The target is a phasin family protein from Actinomycetota, possibly a single domain of it: MATTTKTQYPFEAPFDQFKGTSDQVLAAARKAGGVYIDSYEQAVDRALEIESRFASSAQPEWLKGLIESHVDLSRELASAYVNTARTALK

The starting binder is a nanobody (VHH), numbered sequentially along its chain: QVQLQESGGGLVQAGGSLRLSCAASGRPISRYNIGWFRQAPGKEREFVAAISWNGGDTYDADSVKGRFAISRDNAKNTVYLQMNSLKPEDTAVYYCAARTLFSGNVRDSLFRYWGQGTQVTVSS

All structures and effects described here are predictions from a structural model, and none has been verified by measurement.

The first candidate makes L101M/F102D in the binder's CDR3, and its predicted binding strength seems lower than for the starting design. The pair puts a more flexible hydrophobic side chain at 101 and trades an aromatic ring for an acid at 102. Neither design settles into a reliable pose, so contacts cannot explain the difference. The starting design remains the incumbent.

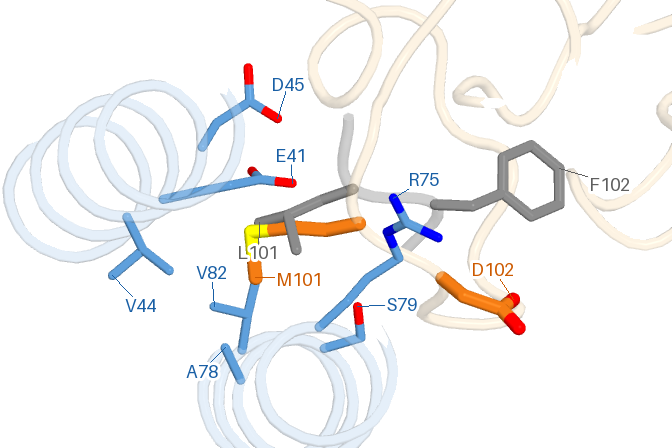
L101M/F102D near target E41, D45, R75 and S79, with old side chains in gray, new ones in orange and target residues in blue. The close-ups each come from a single predicted structure, whose polar contacts are dashed; some don't hold up in repeat predictions, and the text doesn't count them.

Checked in silico, R31S/Y32L looks like a downgrade. These substitutions strip a positive charge and an aromatic hydroxyl group from CDR1, leaving less polar reach. The model places the binder with confidence neither before nor after, and the candidate is dropped.

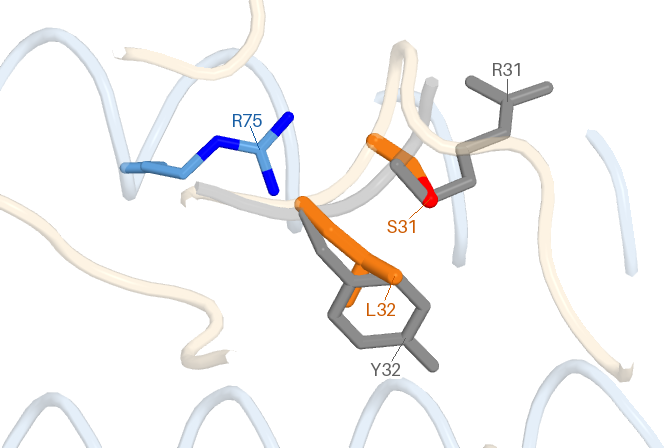
R31S/Y32L near target R75, with the old binder laid onto the new pose.

The predicted effect of I34M/V106L/R107K on binding is negative. All are conservative changes, keeping hydrophobic character at 34 in CDR1 and 106 in CDR3, and a positive charge at 107. There is still no dependable interface from which to read a cause, and the incumbent stays.

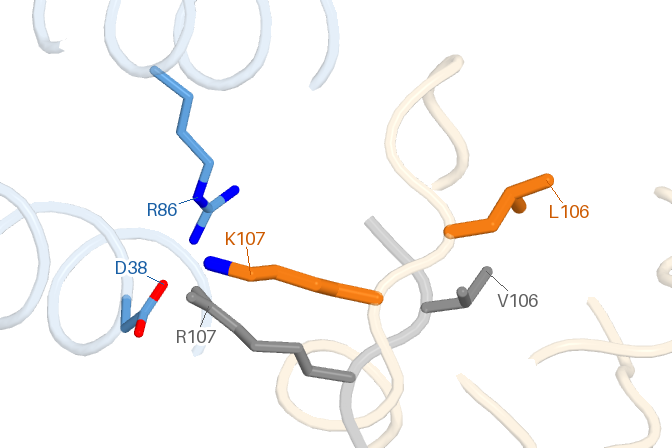
V106L/R107K, shown with target D38 and R86.

Modelled binding strength for L101F/S103D seems lower than for the incumbent. CDR3 receives a rigid ring in place of leucine and an acid in place of a small hydroxyl group. The binder's placement remains uncertain, so the loss cannot be traced to a contact, and neither substitution is kept.

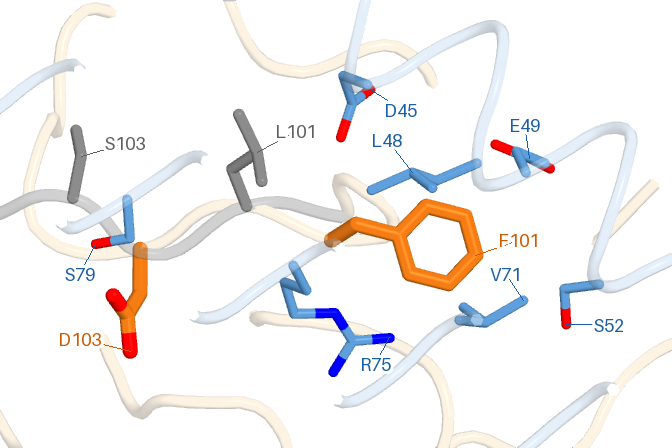
L101F/S103D, shown with target D45, L48, E49, R75 and S79.

R27T/L101P comes out of the calculation as a downgrade. Threonine removes a charge from CDR1, while proline restricts the CDR3 backbone and takes away an amide hydrogen. With the pose unresolved on both sides, these are only possible causes. The starting design stands.

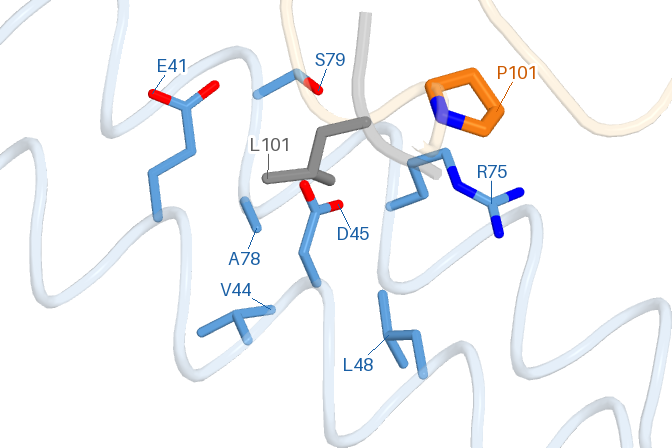
L101P, shown with target E41, V44, D45, R75 and A78.

The computed effect of T100I/Y113F on binding is strongly positive. Each substitution removes a hydroxyl group from CDR3, and the binder now takes a defined position on the target's helices. Binder I100 rests against target D45, L48, E49 and R75, and its backbone hydrogen-bonds to D45 and R75. Binder F113 lies against target E49.

Although this patch is rich in charges, L48 and the carbon stems of the charged side chains offer a nonpolar surface, which plausibly suits isoleucine better than threonine. The contributions of the two substitutions cannot be separated, and both pass into the new incumbent.

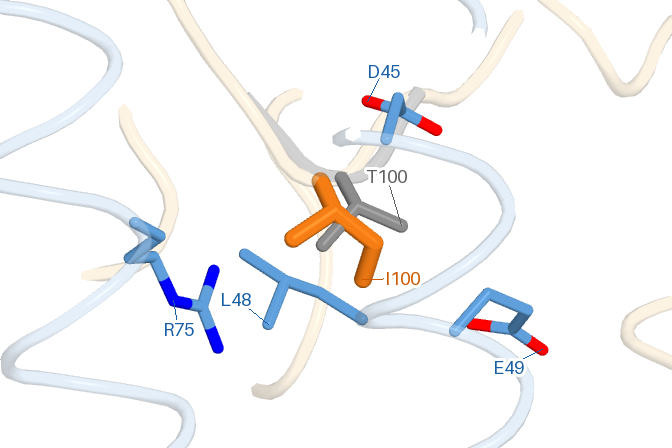
T100I, shown with target D45, L48, E49 and R75.

Predicted binding strength for Y32I/L110W seems far lower than for the incumbent. Binder Y32 in CDR1 touches and hydrogen-bonds to target E49, a bond isoleucine cannot make. Binder L110 in CDR3 fits against target D38, E41 and Q42, where tryptophan may be too bulky. Either change could be why the pose is no longer reliable, and both are discarded.

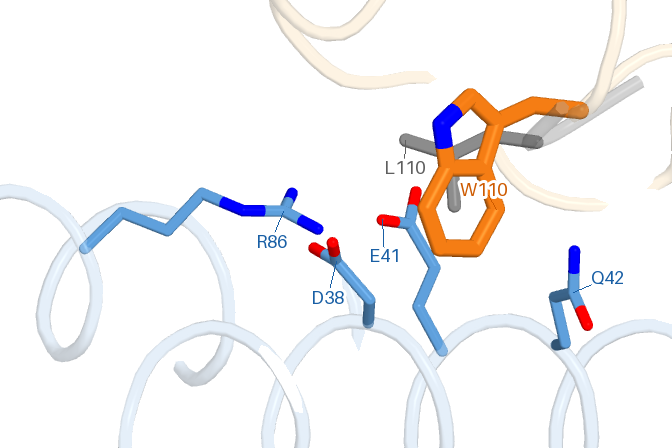
L110W, shown with target D38, E41, Q42 and R86.

In silico, R27S/I100L/N105Y looks like a large downgrade. In the incumbent, binder R27 hydrogen-bonds to target S52 and leans on target R53, while binder N105 hydrogen-bonds to target D38 and touches R86. Serine shortens the first side chain, tyrosine enlarges the second, and leucine moves the branch point of the residue lying on target L48. No trustworthy pose survives to show which matters most, and the incumbent holds.

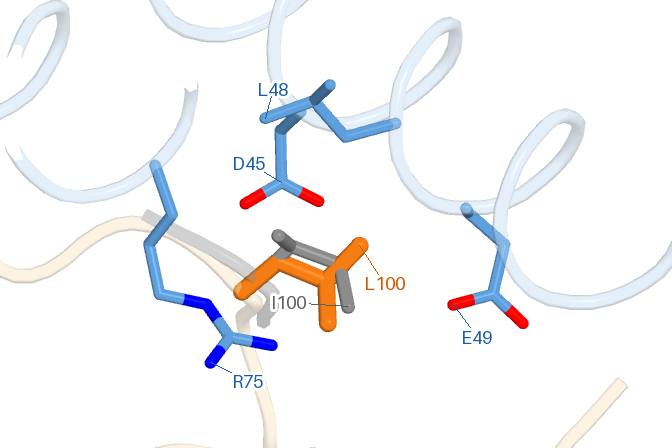
I100L, shown with target D45, L48, E49 and R75.

The modelled effect of L101P/N105K/R112A, all in CDR3, is strongly negative. Binder L101 covers target E41, V44, D45, R75 and A78, and its backbone hydrogen-bonds to D45, an arrangement proline is likely to disturb. Lysine at 105 brings a positive charge to a position beside target R86. Alanine at 112 would relieve a like-charge approach to target R46, but also remove the packing there. The pose becomes uncertain, and the candidate is set aside.

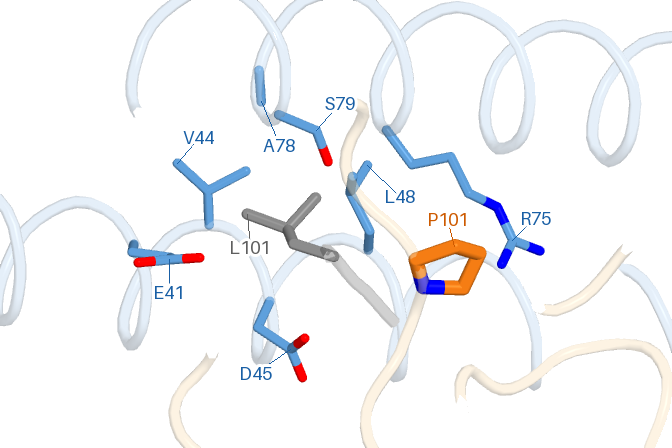
L101P near target E41, V44, D45, R75 and A78, with the variant laid onto the earlier design's pose.

Binding strength for W53R/F113Y is predicted to be far below the incumbent's. Binder W53 in CDR2 lies on target D72 and R75 and hydrogen-bonds to E76. Arginine could pair with those acids, but it gives up the broad ring and brings a like charge toward target R75. F113Y restores the original hydroxyl group at a position touching target E49. The model can no longer place the binder firmly, and neither change is retained.

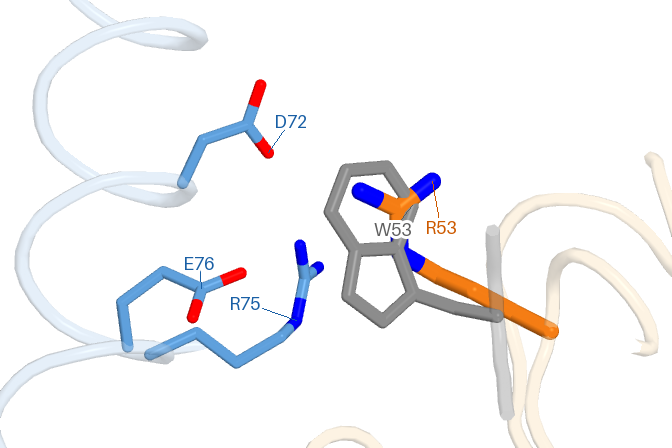
W53R, shown with target D72, R75 and E76.

Checked computationally, I100W/L101M/R107K looks like an upgrade. Binder W100 keeps the backbone hydrogen bonds and packing of isoleucine, extends to target S52 and V71, and adds a hydrogen bond to E49. Tryptophan seems suited to this mixed patch because it combines a wide nonpolar face with a ring NH. Binder M101 keeps its backbone bond to target D45 and reaches V82, while easing off D45 and R75 as packing partners. Binder K107 preserves the salt bridge to target D38 without arginine's close approach to the positive R86.

Some packing is lost elsewhere, between binder R27 and target R53, binder Y32 and target E49, and binder W53 and target D72. All three substitutions enter the incumbent and share the credit. L101M and R107K each appeared in an earlier losing candidate, so their value may depend on the surrounding sequence.

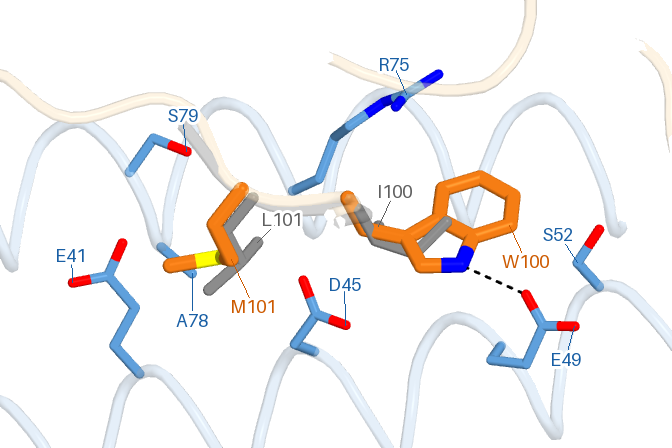
I100W/L101M, shown with target E41, D45, E49, S52, R75, A78 and S79.

The predicted effect of R99Q/M101R/N105S is strongly negative. Glutamine at 99 cannot keep the binder's salt bridge to target E41. Arginine at 101 puts a charge where methionine meets the nonpolar target residues V44, A78 and V82, and serine at 105 may fall short of target D38 and R86. Any of these CDR3 changes could account for the loss of a settled pose, and the incumbent is unchanged.

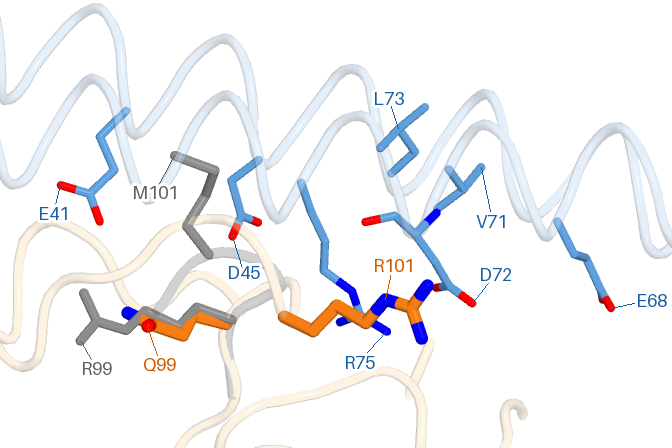
R99Q/M101R near target E41, D45, D72 and R75, with the variant laid onto the earlier design's pose.

Computed binding strength for R31K/R99Y seems lower than for the incumbent. Binder K31 keeps the backbone hydrogen bond to target R75 and avoids the like-charge approach to it, but loses the salt bridge to D72. Binder Y99 only grazes target E41 and D45, where arginine paired with E41. Binder M101 also loses its backbone bond to target D45, W53 loses its bond to target E76, and L110 shifts from target E41 toward Q42. The missing charge pairs are a likely cost, and the candidate is dropped.

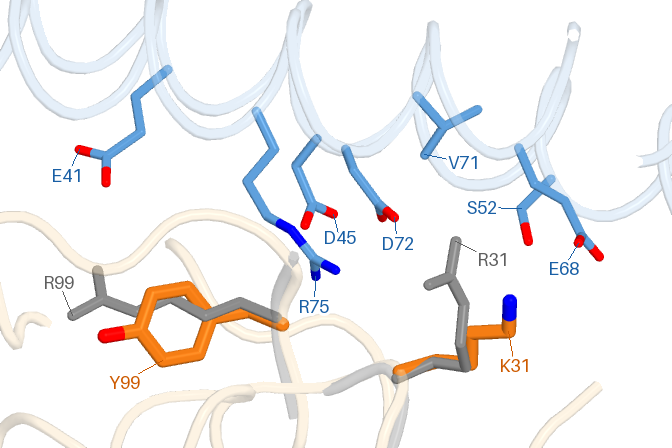
R31K/R99Y, shown with target E41, D45, D72 and R75.

In the model, S103N/L110S looks like a downgrade. Binder N103 keeps serine's hydrogen bond to target E41 and adds one to R86. Binder S110, however, hardly reaches target E41, whereas leucine lies against both D38 and E41, and binder W53 loses its bond to target E76. The extra hydrogen bond apparently does not make up for these losses, so the incumbent stays.

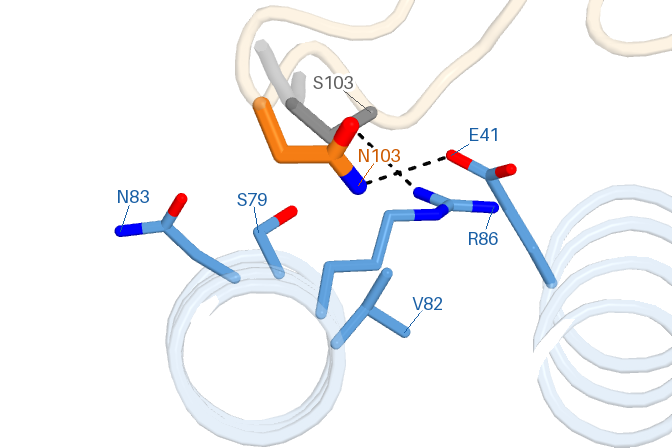
S103N, shown with target E41, S79, V82, N83 and R86.

The effect of S103D/F113H on binding is computed to be negative. Binder D103 forms a salt bridge with target R86, but replaces the hydrogen bond to E41 with a close approach of like charges. Binder H113 still touches target E49 and now hydrogen-bonds to it, while binder W100 loses its own bond to that acid.

Binder G104 and W53 also lose hydrogen bonds, to target N83 and E76 respectively. There are gains in CDR1 and CDR2, including a salt bridge from binder R31 to target E68, yet repulsion at E41 and the lost bonds may outweigh them. Neither substitution is carried forward.

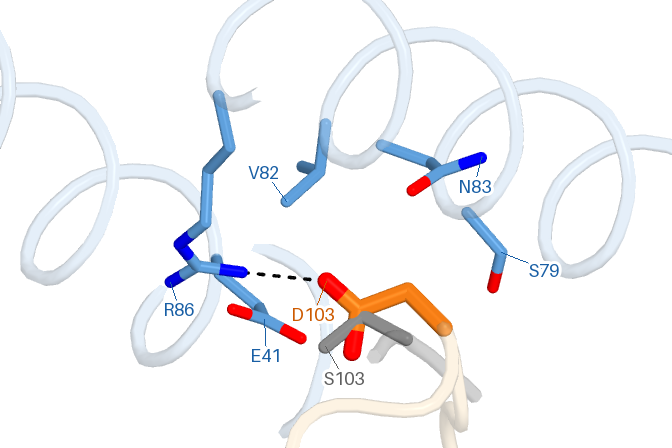
S103D, shown with target E41, S79, V82, N83 and R86.

Predicted binding strength for R99G/W100I seems lower than for the incumbent. Binder G99 makes no lasting contact, so the salt bridge to target E41 disappears. Binder I100 retains only packing on target L48 and E49 and the backbone bond to R75, less than it managed earlier beside binder R99. Binder Y32 and S109 lose their bonds to target E49 and Q42, and added packing from binder R31 and W53 does not compensate. This suggests that positions 99 and 100 help seat the loop together, and the incumbent keeps R99 and W100.

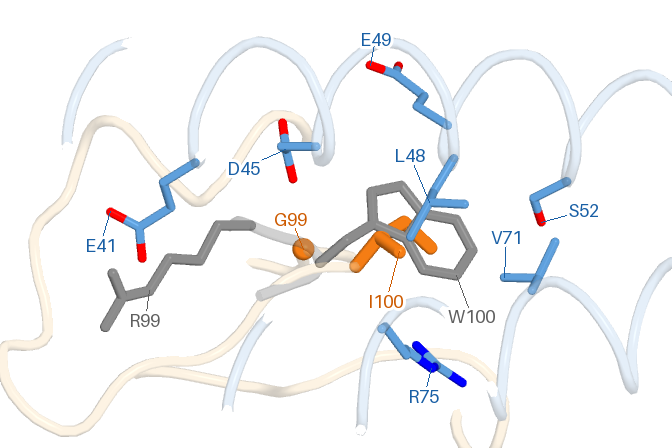
R99G/W100I, shown with target E41, D45, L48, E49, S52, V71 and R75.

Checked in silico, R31G/S109R looks like a downgrade. Binder G31 retains the backbone bond to target R75 but cannot bridge to D72. Binder R109 in CDR3 gains a salt bridge to target D38 in place of serine's backbone bond to Q42, and binder R99 gains one to target D45. Meanwhile binder W100 loses its packing on target D45 and its bond to E49, and W53 its bond to target E76. New charge pairs seem a poor exchange for these contacts, and the candidate is discarded.

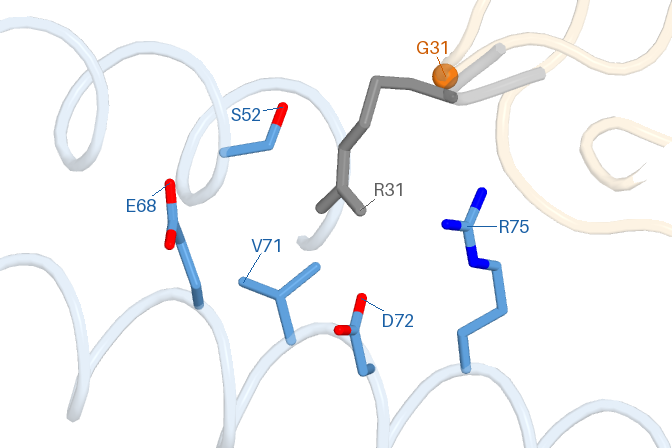
R31G, shown with target S52, E68, V71, D72 and R75.

The predicted effect of F102D/G104D on binding is strongly positive. Both CDR3 positions keep their backbone hydrogen bonds, 102 to target S79 and 104 to target N83, and binder D104 now also rests against N83. Binder W53 loses its bond to target E76, so that loss alone does not mark a weaker design.

These small changes do not explain so large a gain. The phenylalanine made no steady side-chain contact with the target, so aspartate may suit an exposed position better, or the pair may steady the loop. Both join the incumbent, although F102D was part of a losing pair on the starting design.

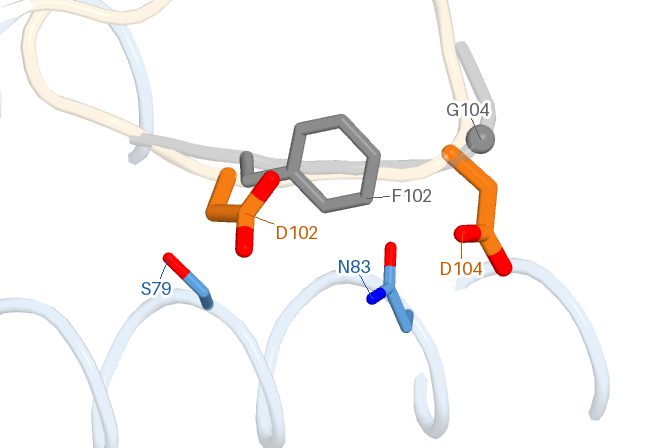
F102D/G104D, shown with target S79 and N83.

Modelled binding strength for Y32L/R99F seems far lower than for the incumbent. Binder L32 loses tyrosine's hydrogen bond to target E49 and finds no stable partner. Binder F99 gives up the salt bridge to target E41 and, in a different pose, lies against target L66, I67 and H70. Removing these polar anchors while adding nonpolar surface plausibly steers the binder to another patch. The incumbent stands.

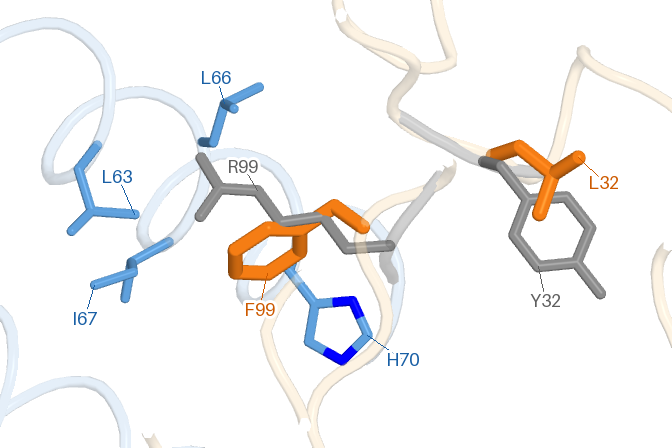
Y32L/R99F near target L63, L66, I67 and H70, with the old binder laid onto the new pose.

The best design overall carries T100W/L101M/F102D/G104D/R107K/Y113F, all in CDR3. It is predicted to bind far better than the starting design, with a confidently modelled interface, and its sequence is: QVQLQESGGGLVQAGGSLRLSCAASGRPISRYNIGWFRQAPGKEREFVAAISWNGGDTYDADSVKGRFAISRDNAKNTVYLQMNSLKPEDTAVYYCAARWMDSDNVKDSLFRFWGQGTQVTVSS

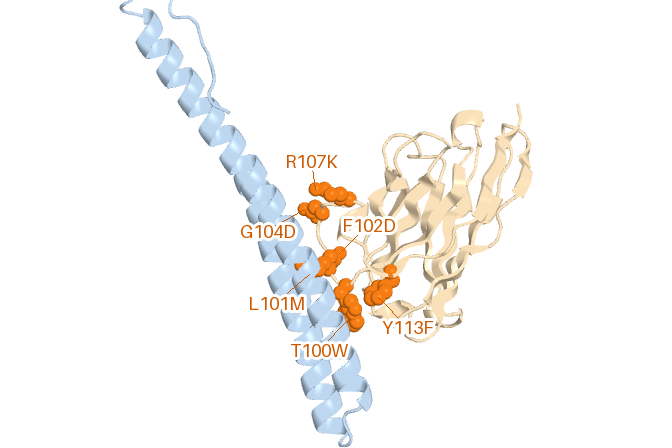
The whole final complex, with the target in pale blue, the binder in pale orange and side chains that differ from the start as orange spheres.

The predictions favor a binder that lays CDR3 along the target's helices, with binder positions 100 and 101 at the center. Position 100 does best in the candidates carrying tryptophan, which covers target L48 and V71 and hydrogen-bonds to E49. Position 101 suits an aliphatic side chain, methionine in the best design, against target V44, A78 and V82. Backbone hydrogen bonds to target D45, R75, S79 and N83 hold this stretch in place.

Around that core, the model favors partners for the target's acids: binder R99 and the small, neutral S103 for E41, K107 for D38, R31 for D72, and Y32 for E49. It also favors binder W53 on target R75, a medium-sized leucine at 110, phenylalanine at 113 and the aspartate pair at 102 and 104.

Changes to avoid, on these predictions, are proline or arginine at binder 101, an acid at 103 beside target E41, aliphatic residues at 32, and replacement of R31, R99 or N105. Extra salt bridges are not favored when they come with weaker contacts at W100. Every candidate combines substitutions, so each preference for a single position remains an inference.